# Mutating a minibinder against a PilZ domain-containing protein

Target sequence: MKPVAAKLNLRNQQRVDVATDITIEKPDGCCLTCSVSNLSRTGVMISCNQETVKQLIPEQKAPAPGNWIAVKTRFAVPVVATQPVSIIADGNIVHMRRIARDEFQLGIQFAEFEGNGFDYVDRYVSKLLADSRNPA

Starting binder: NNFSIKELERLLDEIQRLFRNGGMSADDAKYQALRLMRRIRKVRDPGSRKLQRRIRAFMEELMPKLFQERAQEEEEESSSSSSQ

Computed backbone of the complex, before any changes:
Amino acid sequence: MKPVAAKLNLRNQQRVDVATDITIEKPDGCCLTCSVSNLSRTGVMISCNQETVKQLIPEQKAPAPGNWIAVKTRFAVPVVATQPVSIIADGNIVHMRRIARDEFQLGIQFAEFEGNGFDYVDRYVSKLLADSRNPA
Amino acid sequence: NNFSIKELERLLDEIQRLFRNGGMSADDAKYQALRLMRRIRKVRDPGSRKLQRRIRAFMEELMPKLFQERAQEEEEESSSSSSQ
Repeated sequence: MKPVAAKLNLRNQQRVDVATDITIEKPDGCCLTCSVSNLSRTGVMISCNQETVKQLIPEQKAPAPGNWIAVKTRFAVPVVATQPVSIIADGNIVHMRRIARDEFQLGIQFAEFEGNGFDYVDRYVSKLLADSRNPA
Repeated sequence: NNFSIKELERLLDEIQRLFRNGGMSADDAKYQALRLMRRIRKVRDPGSRKLQRRIRAFMEELMPKLFQERAQEEEEESSSSSSQ
């Protein structure tokens, strides 16, 4: 098997714990605010209550192939010191699990970013991963 | 450093080959696809639209496998969740 690392920067996608708000918008106009649990370069995990799940996920059926739930996400990352950058990204809810009586986790995979959103998320996640490896 | 559309197409071909042959996970392939989309947006060439469509189609191809990888992670967490 030939090594591919010389052509591509192959890396396993790690998640960082992030505590911030995220706005989730469905195509039908449903718009809800949730909490981010963690963030990666490819997706975001959010936490929400059962009422929010009912509004985001029709009939509360787990997402599955052929039934992804399209959303638009809006959240801020502090890429520049005191001036957080707004990230707007289309994505799909592809994972749901209950972690407590009234607490659910929804996994969202990013599809498209507005503007330079991917650059900012990539930079922010990379900085947090580097900081966690060797805190000053 | 800017890549040409032809160079970006070769990179996409390689990522697709690795993913389809099992040499790259769906999550890593998704990251590489997002990186390619970032780079193609910096190429100010009208021909880039065709490549962007190819990348979007590839990300759609990844979705079922990303679902499987997430479901597998959840199952493993349930079996070995005593780390906390």

All structures and binding changes described here are computational predictions, not experimental observations.

## p.Tyr31Thr/p.Leu34Trp/p.Lys42Arg

These mutations in the binder's second helix are predicted to weaken binding sharply. In the starting design, Tyr31 rests against target Arg41 and Phe118 and hydrogen-bonds to Asp122, Leu34 nestles among target Thr42, Phe113 and Phe118, and Lys42 only grazes target Asp119. The variant cannot be placed reliably. Threonine may be too short for tyrosine's job, or tryptophan too large for leucine's space.

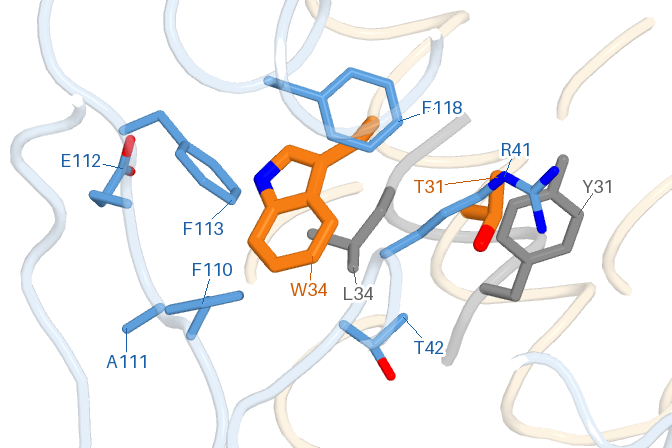
Binder p.Leu34Trp and p.Tyr31Thr near target Arg41, Thr42, Phe113 and Phe118, with old side chains gray, new ones orange and target residues blue. Each close-up shows one of several predicted models, with close polar atoms joined by dashes; the text counts only contacts that most of the models share.

## p.Leu18Trp/p.Tyr31Ser/p.Met59Trp

This design underperforms badly in silico, with no dependable pose. Binder Leu18, in the first helix, has no stable target contact, and Met59, in the third, just brushes target Ala111. Losing Tyr31's ring and long reach is a plausible cause, though the bulky tryptophans could also contribute.

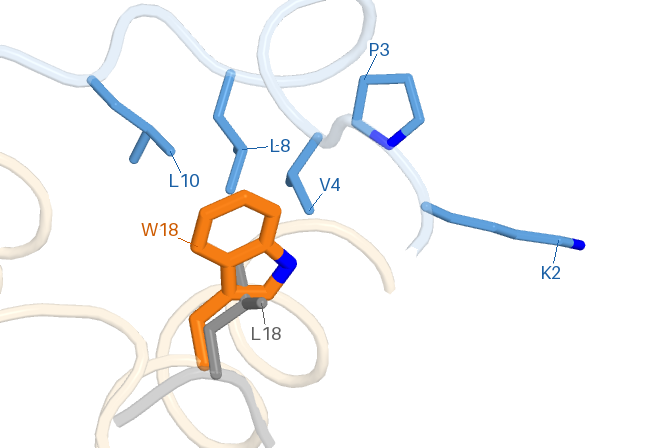
Binder p.Leu18Trp overlaid on the earlier pose, near target Val4, Leu8 and Leu10.

## p.Asp28Ile/p.Lys30Phe/p.Arg35Leu

The modelled interface deteriorates severely, leaving the binder's position uncertain. Before the change, binder Asp28 skims target Gln13, Lys30 lies against Thr42 and hydrogen-bonds to the Phe110 backbone, and Arg35 leans on Phe118. Phenylalanine cannot donate Lys30's hydrogen bond, but any of these swaps from charged to hydrophobic could be responsible.

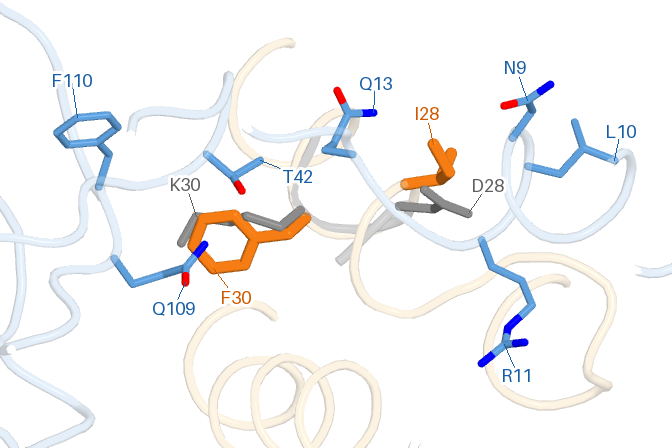
Binder p.Lys30Phe and p.Asp28Ile near target Gln13, Thr42 and Phe110.

## p.Arg41Lys

This mutation is predicted to strengthen binding. Binder Arg41 hydrogen-bonds to the backbone of target Phe113, whereas lysine forms a salt bridge with Glu112, perhaps because its shorter side chain positions the charge better. Elsewhere, binder Glu14 gains contact with target Val4 and Asp28 a hydrogen bond to Gln13, while Arg38 loses its salt bridge to Asp122. This becomes the best design so far, and Lys41 is carried forward.

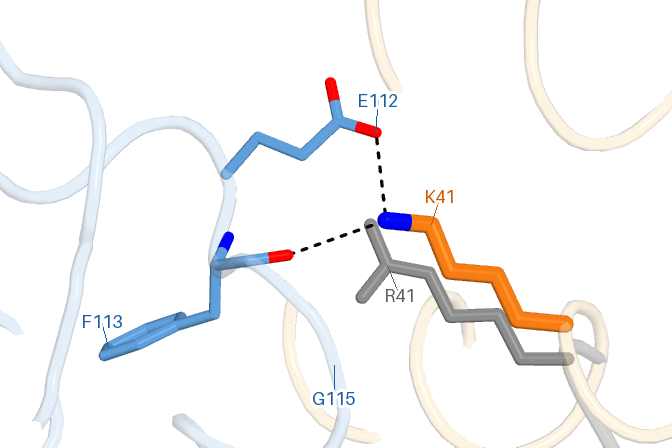
Binder p.Arg41Lys beside target Glu112, Phe113 and Gly115.

## p.Glu14Asn/p.Tyr31His/p.Leu66Trp

Compared with the best design so far, this one underperforms in silico. Binder His31 keeps the hydrogen bond to target Asp122 and still touches Arg41 and Phe118, but no longer packs against Gln13 or Asp122. Asn14 lets go of target Val4, while Trp66 turns a glancing contact with Gln109 into packing against Gln109 and Val94.

The pose shifts, bringing binder Leu34 against target Phe110 and Arg35 into a salt bridge with Asp122, but breaking Asp28's bond to Gln13. The new contacts apparently do not repay the losses.

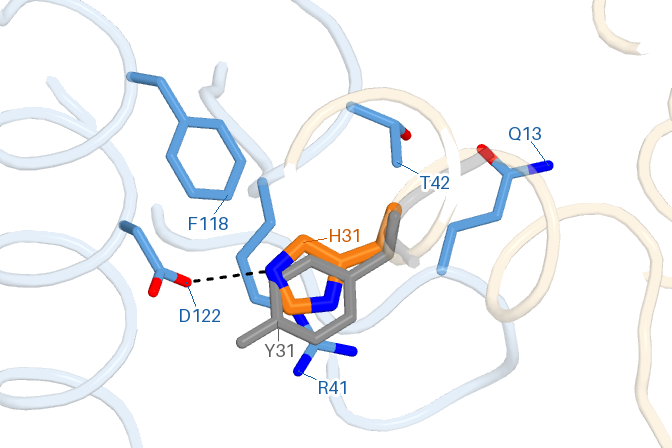
Binder p.Tyr31His among target Gln13, Arg41, Phe118 and Asp122.

## p.Asp27Ser/p.Lys30Met/p.Met63Phe

Predicted binding weakens drastically, and no reliable complex emerges. Binder Asp27 had hydrogen-bonded to target Thr42, Lys30 to the Phe110 backbone, and Met63 had rested on Trp68. Methionine resembles lysine in shape but lacks its amine, serine is shorter than aspartate, and phenylalanine is stiffer than methionine. Their effects cannot be separated here.

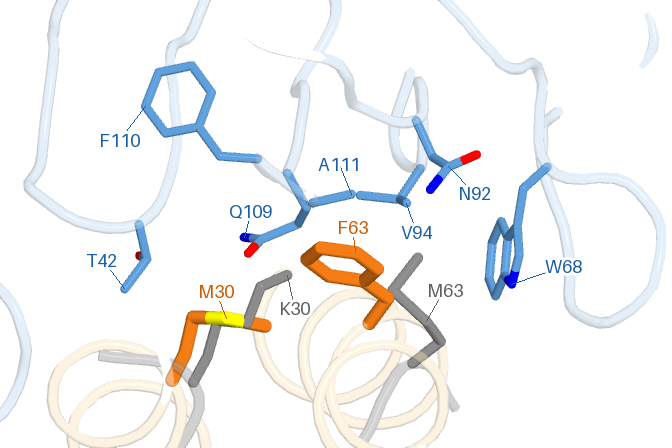
Binder p.Met63Phe and p.Lys30Met superimposed on the earlier pose, near target Thr42, Trp68, Gln109 and Phe110.

## p.Glu77Phe

The design performs about as well in silico as the best design so far, which stays in place. Binder Glu77, far along the third helix, gives up a salt bridge with target Arg97, and phenylalanine finds no lasting partner. The pose shifts, separating binder Glu14 from target Val4 and Phe67 from Ala64. The bridge seems dispensable, as exposed ion pairs often are.

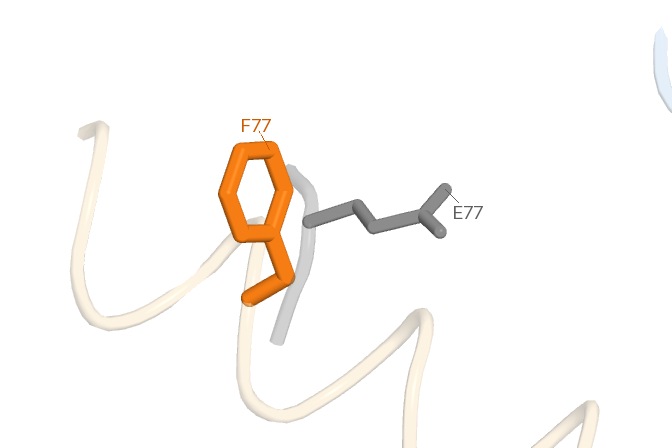
Binder p.Glu77Phe, with the old binder laid onto the new pose and no target residue close enough to draw.

## p.Glu74Thr

Predicted binding is essentially unchanged. Binder Glu74 hydrogen-bonds to target His95 and forms a salt bridge with Arg97, while the short, neutral threonine only grazes His95. Binder Glu14 also leaves target Val4. These interactions appear to add little, and the mutation is not kept.

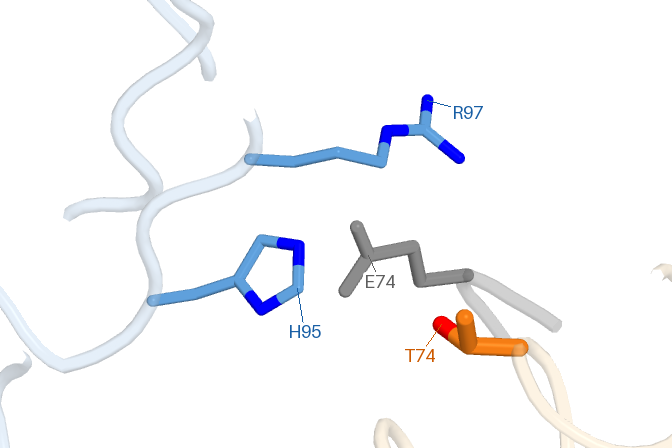
Binder p.Glu74Thr beside target His95 and Arg97.

## p.Asp28Val

This single mutation is predicted to weaken binding greatly, leaving no trustworthy pose. Valine cannot reproduce binder Asp28's hydrogen bond to target Gln13, yet other designs dock without that bond, so contacts alone do not explain the loss. A branched, hydrophobic residue may suit neither the binder's helix nor the polar target loop opposite.

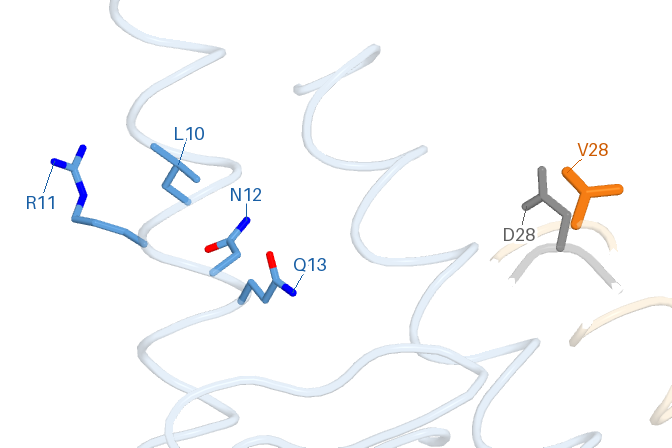
Binder p.Asp28Val near target Arg11, Asn12 and Gln13.

## p.Glu74Asp

The modelled interface holds steady. Although shorter, binder Asp74 retains both the hydrogen bond to target His95 and the salt bridge with Arg97, shedding only the packing against them. Binder Asp28 picks up target Asn12 as Glu14 loses Val4. The best design so far is unchanged.

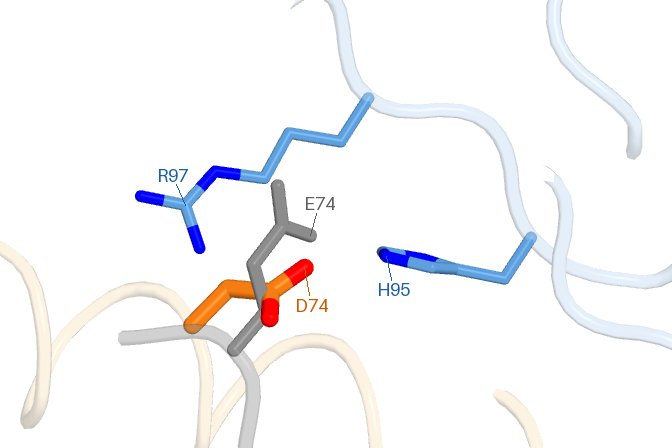
Binder p.Glu74Asp next to target His95 and Arg97.

## p.Asp27Glu/p.Arg38Lys/p.Arg39His

These mutations make no clear difference to predicted binding and are not retained. Binder Glu27 preserves the hydrogen bond to target Thr42, Lys38 keeps the salt bridge with Asp119 and adds contact with Phe118, and position 39 has no steady partner either way. Binder Leu11 and Ile15 meet target Leu8 and Asp28 bonds to the Gln13 backbone, while Phe67 loses Ala64. Conserving the charges at 27 and 38 probably explains the tolerance.

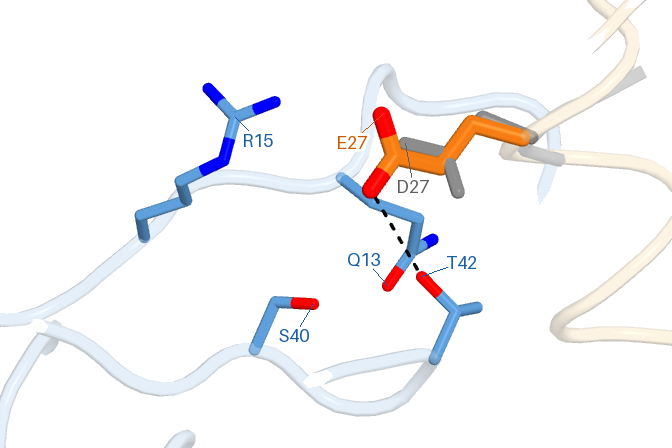
Binder p.Asp27Glu near target Gln13, Arg15 and Thr42.

## p.Asp27Ser/p.Asp28Pro/p.Glu74His

The design falls far behind in silico and cannot be docked with confidence. It replaces the binder aspartates that hydrogen-bond to target Thr42 and Gln13, and proline may also distort the helix. Since position 74, facing target His95 and Arg97, has tolerated other changes, suspicion falls mainly on 27 and 28.

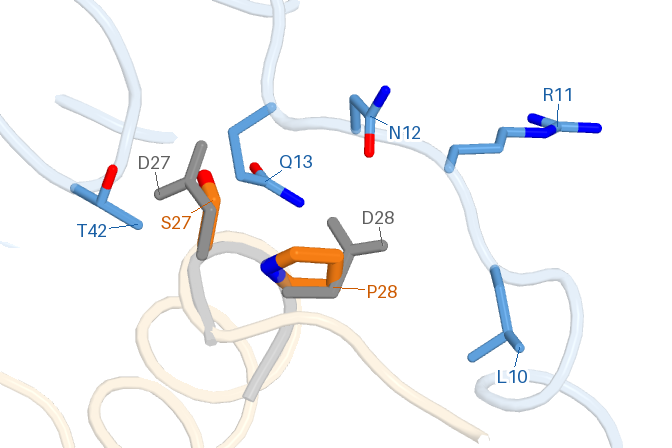
Binder p.Asp28Pro and p.Asp27Ser laid onto the earlier pose, near target Asn12, Gln13 and Thr42.

## p.Arg38Ile

Isoleucine here is predicted to weaken binding. Binder Arg38 forms a salt bridge with target Asp119, which Ile38 exchanges for packing against Phe118. Binder Asp28 and Tyr31 also lose target Gln13, and Phe67 loses Ala64. Given that lysine was tolerated, the positive charge is probably what matters.

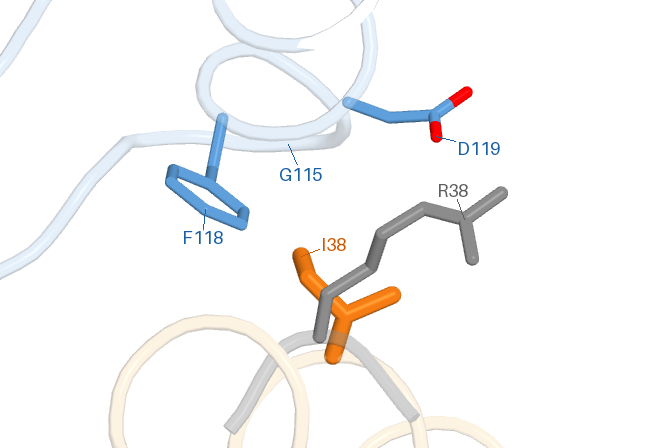
Binder p.Arg38Ile beside target Gly115, Phe118 and Asp119.

## p.Ser78Gly

Predicted binding hardly moves, and the mutation is not adopted. Binder Ser78 only brushes target Arg97, so glycine has little to lose. Binder Asp28 gains contact with target Asn12, and Glu14 again slips off Val4 at no evident cost.

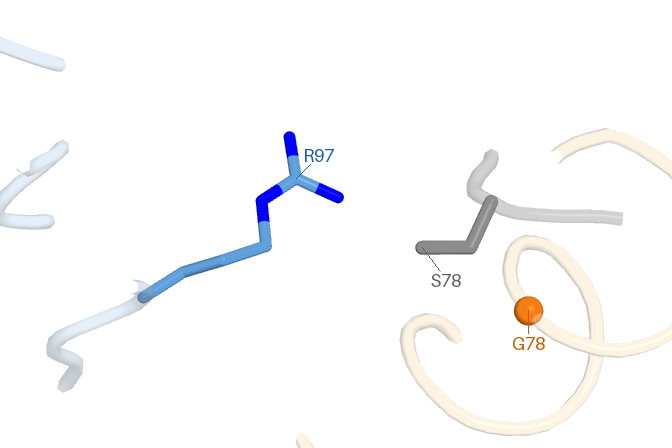
Binder p.Ser78Gly near target Arg97.

## p.Arg35Tyr/p.Met63Tyr/p.Phe67Trp

The modelled interface deteriorates dramatically, with no credible pose remaining. Binder Arg35 had leaned on target Phe118, Met63 on Trp68, and Phe67 on Ala64, Pro65 and Trp68. Positions 63 and 67 lie one helical turn apart, so enlarging both may crowd the surface around Trp68, though Tyr35 could share the blame.

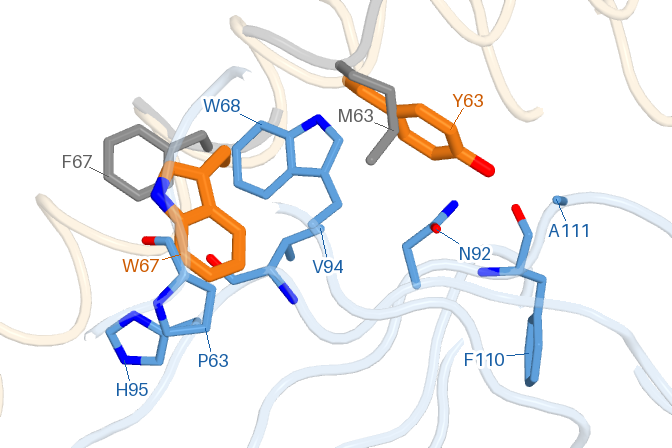
Binder p.Phe67Trp and p.Met63Tyr overlaid on the earlier pose, near target Trp68, Asn92 and Val94.

## p.Leu34Asp

On its own, this mutation is predicted to weaken binding severely. Binder Leu34 fits against target Thr42, Phe113 and Phe118, and with aspartate the binder has no reliable placement. Burying a charge against aromatic rings means stripping away its water with little in return, a likely reason for the loss.

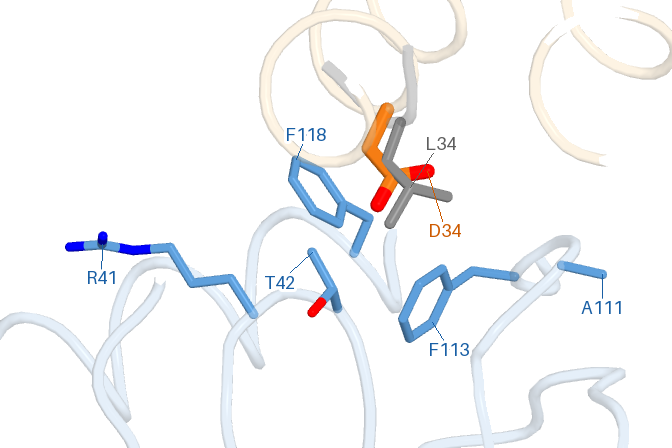
Binder p.Leu34Asp superimposed on the earlier pose, among target Thr42, Phe113 and Phe118.

## p.Arg35Lys/p.Phe67His/p.Glu74Asp

This combination outperforms the best design so far in silico. Binder Lys35 leans on target Phe118 as arginine did, and Asp74 maintains the links to His95 and Arg97. His67 gives up target Ala64 and Pro65 but stays against Trp68 and adds a hydrogen bond to the Val94 backbone, something phenylalanine's ring cannot offer.

That bond is a plausible source of the gain, especially as p.Glu74Asp alone was neutral, but neither His67 nor Lys35 is tested separately. All three mutations join Lys41 in the new best design so far.

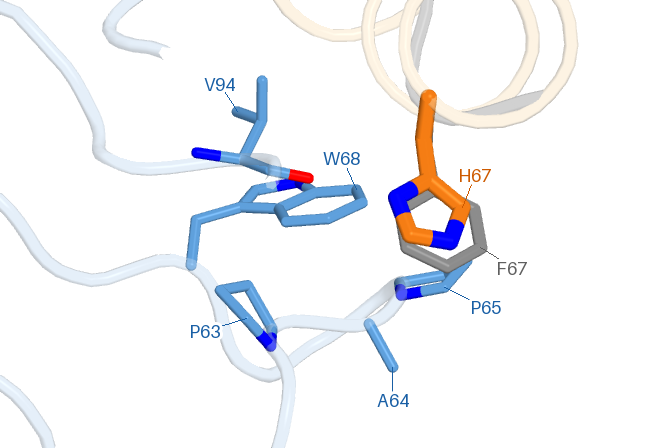
Binder p.Phe67His among target Ala64, Pro65, Trp68 and Val94.

## p.Gln52Leu/p.Met63Phe/p.Ser83Phe

Binding is predicted to weaken steeply, and the pose becomes uncertain. Binder Gln52 and Ser83 have no stable target contacts, whereas Met63 now fits among target Trp68, Asn92, Val94 and Gln109. That makes Phe63 the likeliest cause: a rigid ring may not fit where a flexible chain does.

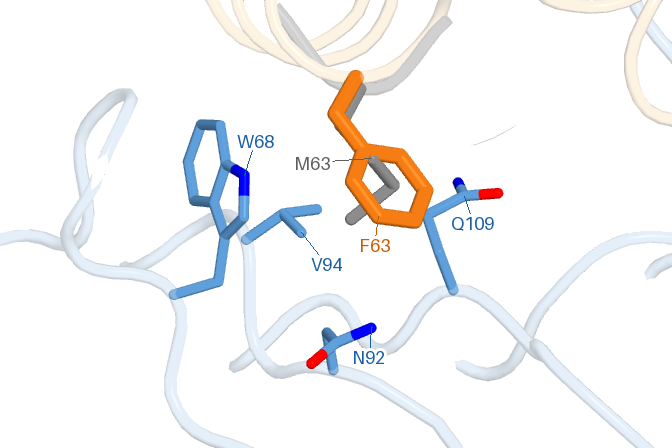
Binder p.Met63Phe laid onto the earlier pose, near target Trp68, Asn92, Val94 and Gln109.

## p.Leu34Phe/p.Arg38Gln/p.Glu73Gln

This design underperforms in silico. Binder Phe34 keeps leucine's partners and adds target Phe110 and Ala111. However, Gln38 retains only Phe118, losing the salt bridge to Asp119 and a hydrogen bond to Asn116, and Gln73 trades a salt bridge with target Arg15 for a hydrogen bond to Arg11.

The pose shifts, parting binder Lys41 from target Glu112, Asp27 from Gln13 and Met63 from Asn92. The lost charge pairs may outweigh the extra packing, or the larger ring may itself displace the binder.

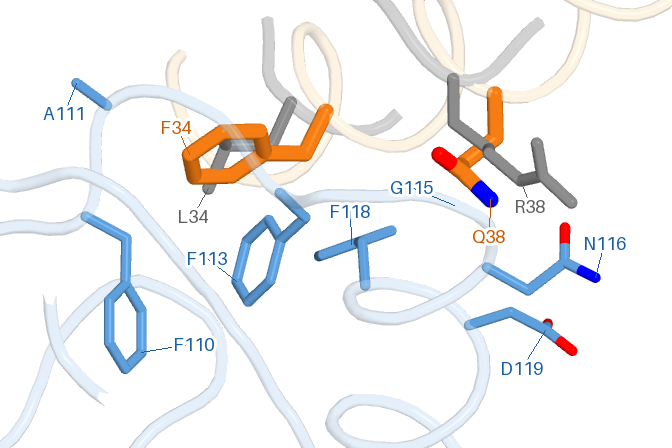
Binder p.Leu34Phe and p.Arg38Gln near target Phe113, Asn116, Phe118 and Asp119.

## What this target wants from a binder

The best design overall carries p.Arg35Lys/p.Arg41Lys/p.Phe67His/p.Glu74Asp. It outperforms the starting design in silico and has a confidently modelled interface.

Final binder: NNFSIKELERLLDEIQRLFRNGGMSADDAKYQALKLMRRIKKVRDPGSRKLQRRIRAFMEELMPKLHQERAQEDEEESSSSSSQ

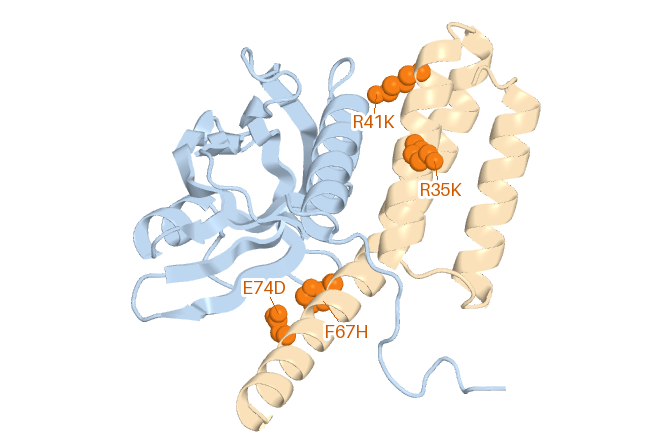
The final complex, with the target pale blue, the binder pale orange and side chains that differ from the start as orange spheres.

On the binder's second helix, the predictions favor leucine at 34 against target Phe113 and Phe118, and tyrosine at 31 reaching Asp122. Around them, they favor an acid at 27 for target Thr42, aspartate at 28 for Gln13, and lysine at 30 for the Phe110 backbone. Positive charges suit the target's nearby acids, with arginine or lysine at 38 for Asp119 and lysine at 41 for Glu112. Either basic residue can rest on Phe118 from position 35.

On the third helix, they favor flexible methionine at 63 and, more tentatively, histidine at 67, which both touches target Trp68 and bonds to the Val94 backbone. Binder positions 74, 77 and 78, near target Arg97, appear forgiving.

The predictions argue most directly against aspartate at 34, valine at 28 and loss of the charge at 38. Small residues at 31, serine at 27, hydrophobic residues at 30 and aromatic rings at 63 also look risky, although they were tried only alongside other mutations.